Side-chain changes in a minibinder against Tn554 transposase A

The target is the core-binding domain of transposase A from Staphylococcus aureus transposon Tn554: YQLIEPVMKFIKYLDNTGKSPNTIKAYCYHLKLLYEFMEQRGVILNDINFELLADFVGWLRYPSASNVIDLQSKKAIREETTVNTILNVVMSFLDYLS

The starting minibinder has 69 residues: DLMPKAFKLHRAFAAQDEKAFGEAFRELSAEIERYLREGSGAERATGRLARPIMMNLRGQFIALIAANQ

The site is largely helical, with a hydrophobic surface around target F50, L53, A54, M91 and L94 and polar groups at E51, N84 and D95. The binder meets it with helices 1 and 3. All structures and effects here come from structure prediction, and real binding may differ. Each design changes the baseline, the best binder so far.

Design 1. Changing N to L at position 56 is predicted to match the baseline. In helix 3, binder N56 rests against target E80 and hydrogen-bonds to N84, whereas leucine only grazes them. That bond seems to contribute little here, and the starting sequence stays.

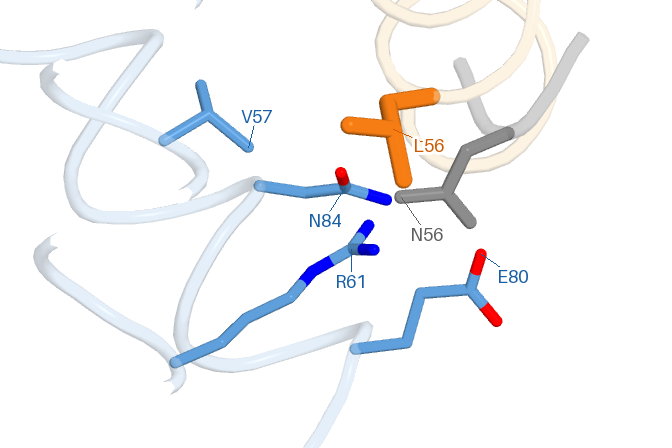
N to L at position 56, with the old side chain gray, the new one orange and target V57, R61, E80 and N84 blue. In every panel, a dashed line is a polar contact in that particular model; the text goes by what most predictions agree on, which may be fewer bonds.

Design 2. If N to Y at position 56 is introduced, the expected verdict for binding is no real change. Tyrosine cannot be placed reliably, so whether anything replaces the bond to target N84 is unclear. It is not kept.

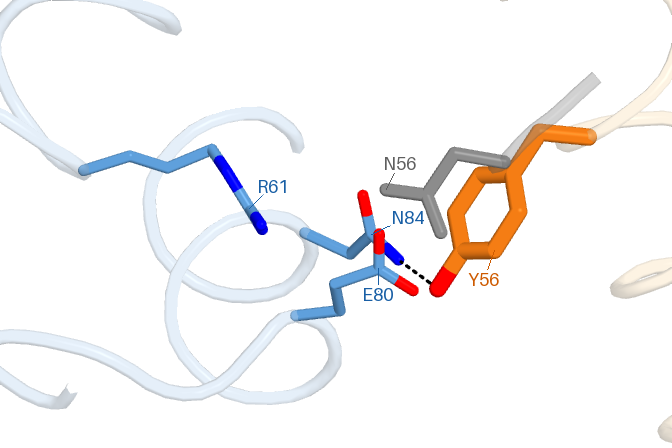
N to Y at position 56, with target R61, E80 and N84.

Design 3. After H to F at position 10 and T to D at position 46, the modelled interface is plausibly less stable. Binder H10 normally touches target M91, and binder T46 touches target F50 and E51. The new pose is uncertain. Aspartate might repel E51, but either change could be responsible.

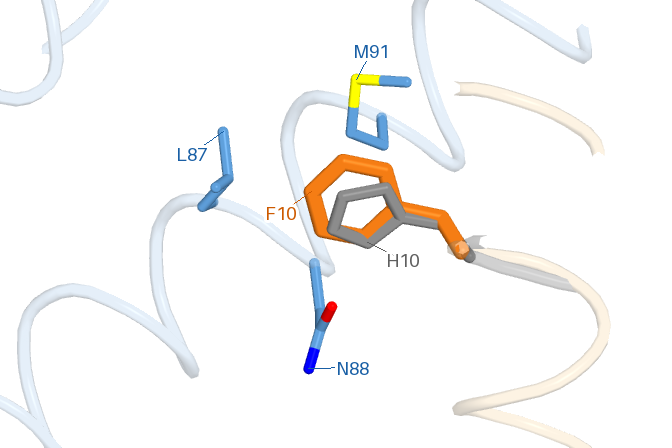
H to F at position 10, overlaid on the baseline pose with target L87, N88 and M91.

Design 4. Relative to the baseline, L to I at position 2 with N to Y at position 56 is predicted to disfavor complex formation. Neither residue has a dependable placement. Since the tyrosine alone is neutral, suspicion falls on isoleucine, whose branching may fit target F50 less well than leucine's.

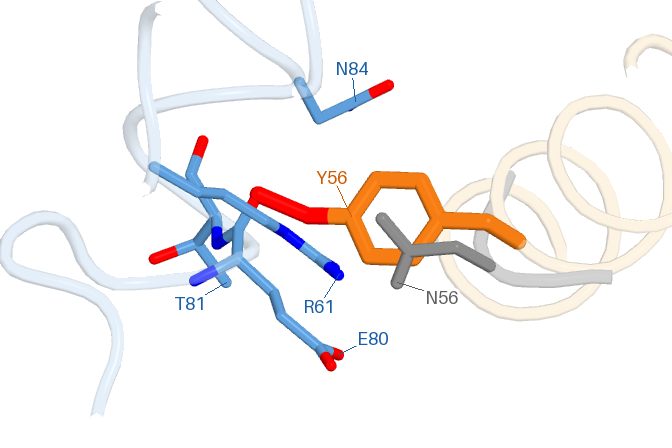
N to Y at position 56, with target R61, E80, T81 and N84.

Design 5. Next to the baseline, the design with A to E at position 6 and F to W at position 7 is predicted to bind worse. Binder A6 lies against target F50, while binder F7 sits among target M91, L94, D95 and S98. A charge beside a ring or an oversized indole could each be costly, but the geometry is unresolved.

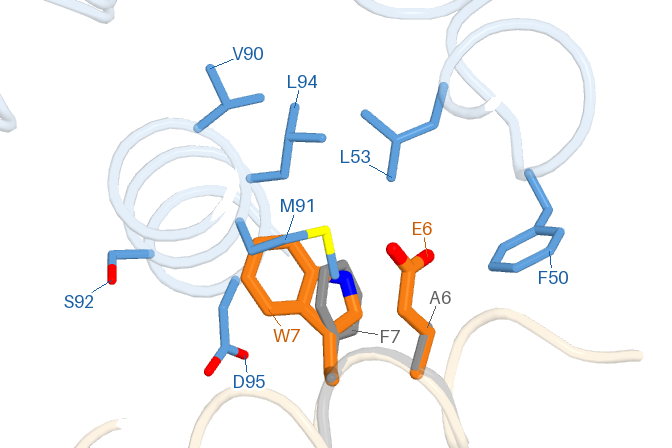
A to E at position 6 and F to W at position 7, overlaid on the baseline pose near target F50, M91, L94 and D95.

Design 6. Changing R to H at position 11 underperforms the baseline in the prediction. Binder R11 reaches from helix 1 to form a salt bridge with target D95. No clear pose emerges, but histidine, shorter and mostly neutral, probably cannot maintain that pairing.

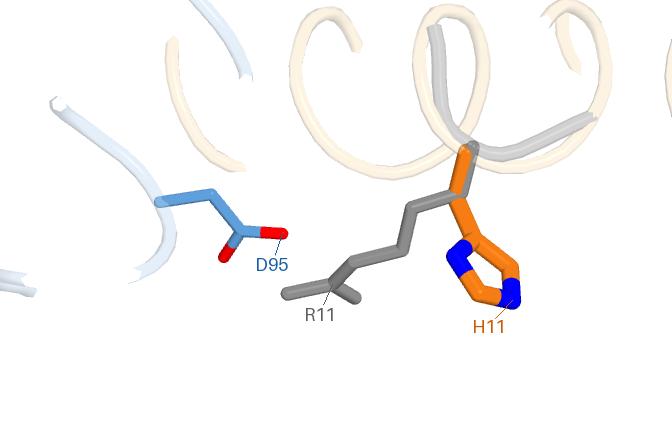
R to H at position 11, overlaid on the baseline pose with target D95.

Design 7. If L to A at position 2 and A to P at position 6 are introduced, binding is expected to suffer. Both original residues touch target F50. The new arrangement is uncertain; alanine offers less hydrophobic surface and proline may distort helix 1, so either could contribute.

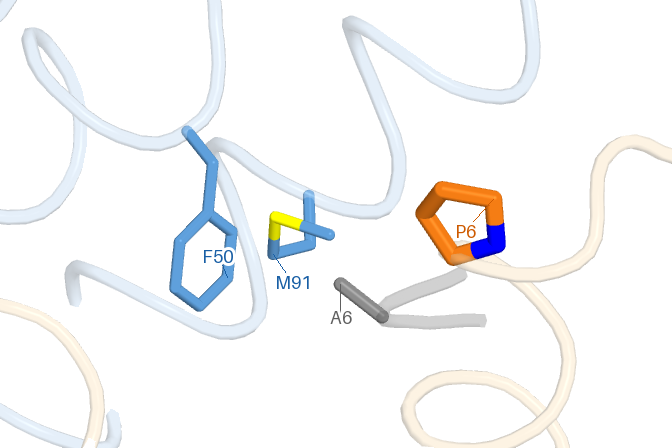
A to P at position 6, overlaid on the baseline pose with target F50 and M91.

Design 8. The computed interface after M to I at position 3 is plausibly less stable. Binder M3 lies along target N49, F50 and L53. Isoleucine finds no well-defined seat, which suggests that methionine's reach and flexibility matter beyond hydrophobicity alone.

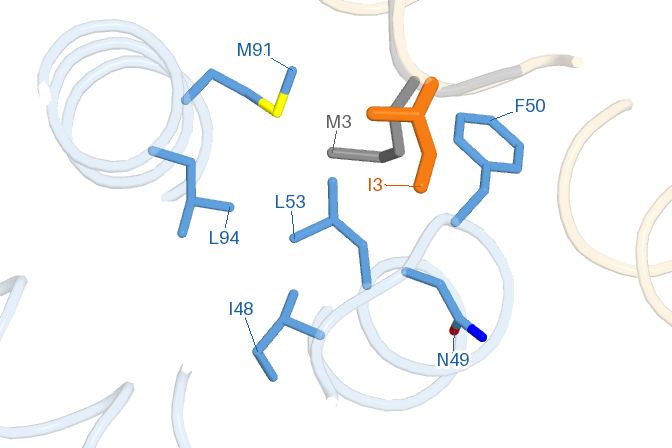
M to I at position 3, overlaid on the baseline pose near target N49, F50 and L53.

Design 9. Relative to the baseline, F to Y at position 7 with A to I at position 42 seems to leave predicted complex formation unaffected. The binder docks differently, however. Position 7 leaves the target M91 patch for E5, and position 42, formerly just brushing target E51, meets P21 and I24. The tie therefore says little about the original site, and neither change is kept.

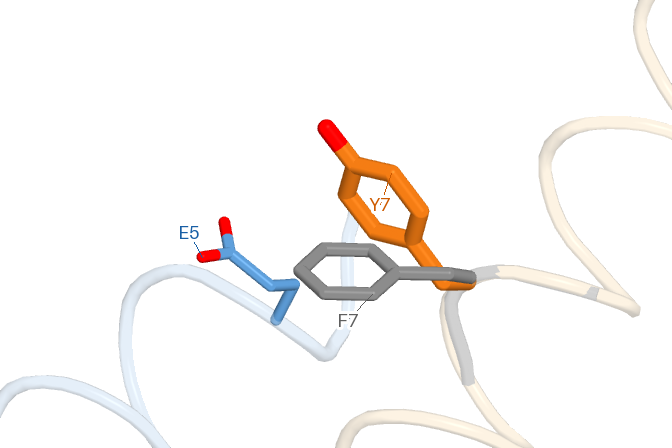
F to Y at position 7, with target E5 and the old binder overlaid on the new pose.

Design 10. Next to the baseline, the design with H to F at position 10 alone is predicted to bind worse. Histidine's contact with target M91 gives way to an uncertain pose, perhaps because the spot needs a polar ring. This change could suffice to explain design 3, leaving the effect of that design's aspartate unknown.

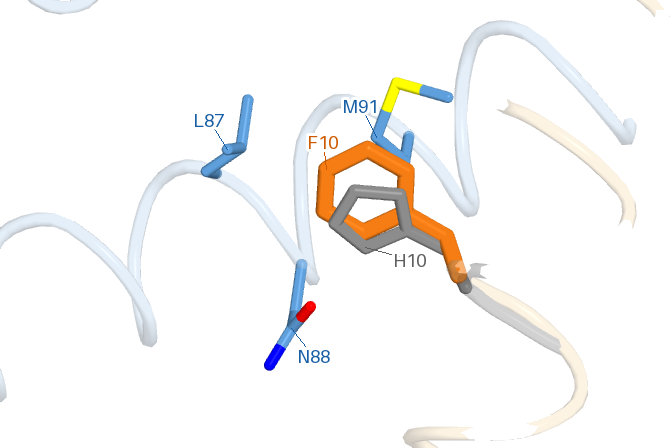
H to F at position 10, overlaid on the baseline pose with target L87, N88 and M91.

Design 11. Combining F to I at position 7 with Q to F at position 60 is predicted to underperform the baseline. This removes both the ring against target M91 and L94 and the amide that hydrogen-bonds to target N84. Neither replacement is reliably positioned, and their effects cannot be separated.

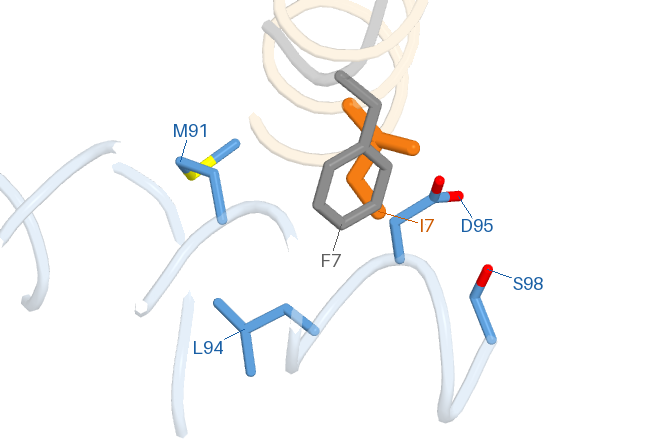
F to I at position 7, with target M91, L94, D95 and S98.

Design 12. If A to R at position 45 and L to A at position 49 are introduced, the expected verdict for binding is a large improvement. Binder A45 has no consistent partner, but arginine forms a salt bridge with target E51. A helical turn away, position 49 trades target A54 for F50 and E51. Binder I53 gains target F50 and L53 while losing V57, binder Q60 gains a hydrogen bond to target N88, and binder M3 leaves target N49. The charge pair, the smaller side chain or both may reseat helix 3. Both changes enter the baseline.

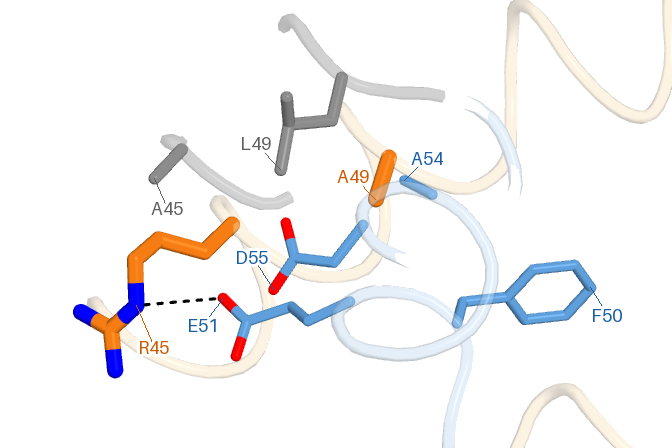
A to R at position 45 and L to A at position 49, with target F50, E51, A54 and D55.

Design 13. After H to M at position 10, the modelled interface is plausibly far less stable. Methionine touches target N88 and M91 just as histidine does, so local packing does not explain the drop. Farther away, binder R45 loses its packing against target E51, and binder N56 its bond to target N84. Histidine's polar ring may help orient the whole binder, and it stays.

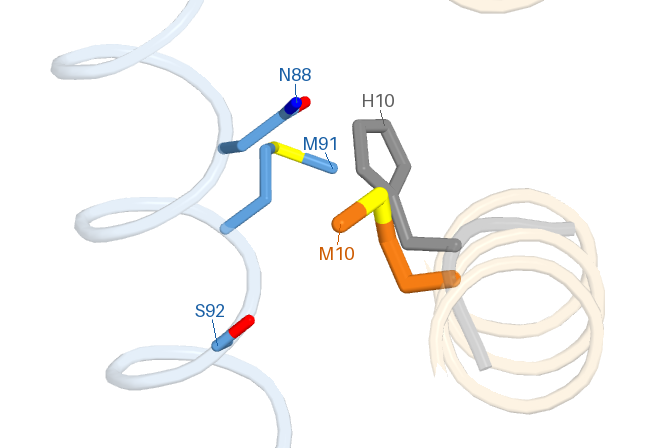
H to M at position 10, with target N88, M91 and S92.

Design 14. Relative to the baseline, A to Y at position 6 is predicted to favor complex formation. Alanine reaches only target F50, whereas tyrosine spans F50 and M91, and binder T46 also settles against target F50. The ring probably fills space between these hydrophobic side chains. This change is carried forward.

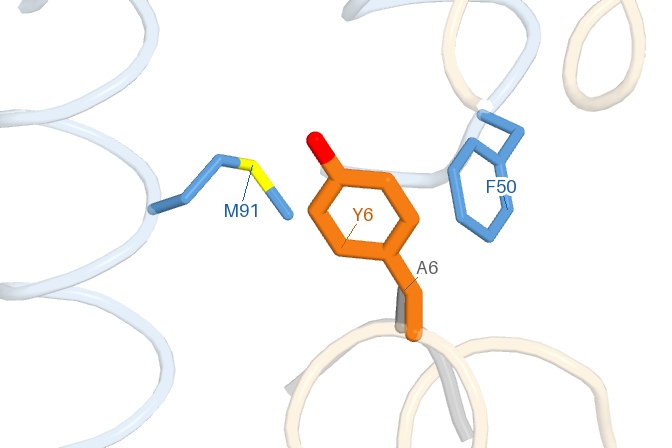
A to Y at position 6, with target F50 and M91.

Design 15. Next to the baseline, the design with P to K at position 4 and I to F at position 53 is predicted to bind about equally well. Neither residue at position 4 steadily engages the target. Binder F53 keeps target F50, L53 and A54 and adds V57 and L87, but binder R45 and T46 lose packing, possibly offsetting the gain. The baseline stands.

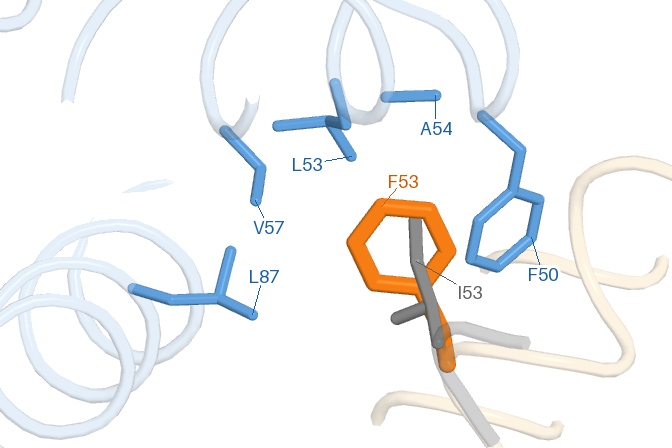
I to F at position 53, with target F50, L53, A54, V57 and L87.

Design 16. Changing I to F at position 53 alone matches the baseline in predicted binding. The ring again reaches target V57 and L87 while binder T46 loses target F50, suggesting a similar trade and little role for the lysine in design 15. Isoleucine stays.

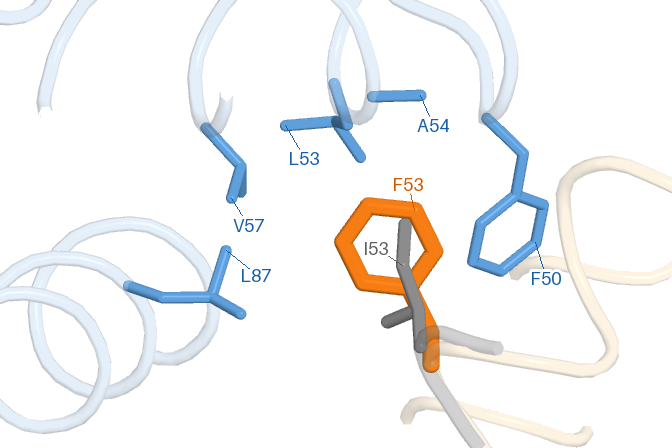
I to F at position 53, beside target F50, L53, A54, V57 and L87.

The best overall is design 14, which carries Y6, R45 and A49 and is predicted to bind far better than the start, with a confidently modelled interface: DLMPKYFKLHRAFAAQDEKAFGEAFRELSAEIERYLREGSGAERRTGRAARPIMMNLRGQFIALIAANQ

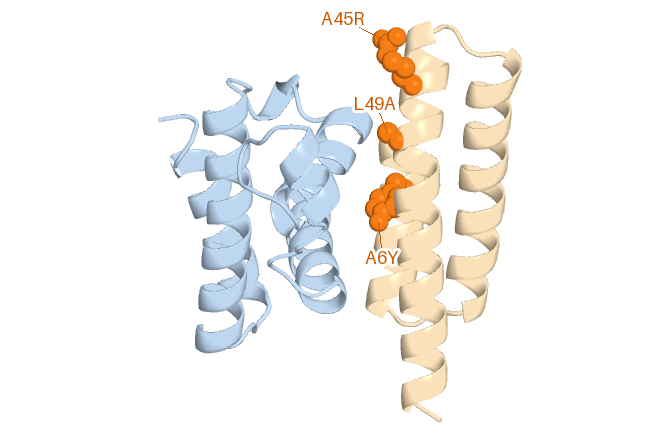
The final complex, with the target pale blue, the binder pale orange and side chains that differ from the start as orange spheres.

The predictions favor a binder that covers target F50 and M91 with hydrophobic side chains and pairs target E51 and D95 with arginines. On binder helix 1, that means leucine at 2, flexible methionine at 3, aromatic rings at 6 and 7, and arginine at 11. Position 10 favors histidine, whose hydrogen bonds to target S92 and the N88 backbone in the final model may explain why nonpolar replacements fare worse.

On binder helix 3, the predictions favor arginine at 45 together with a small residue at 49. Binder T46, A50 and I53 gather around target F50, and the amides at 56 and 60 bond to target N84 and N88. Extra bulk at 53 or 56 brings no predicted gain. The clearest things to avoid are phenylalanine or methionine at 10, histidine at 11 and isoleucine at 3. The evidence against replacing binder L2, F7 or Q60, or placing glutamate or proline at 6, comes only from paired changes.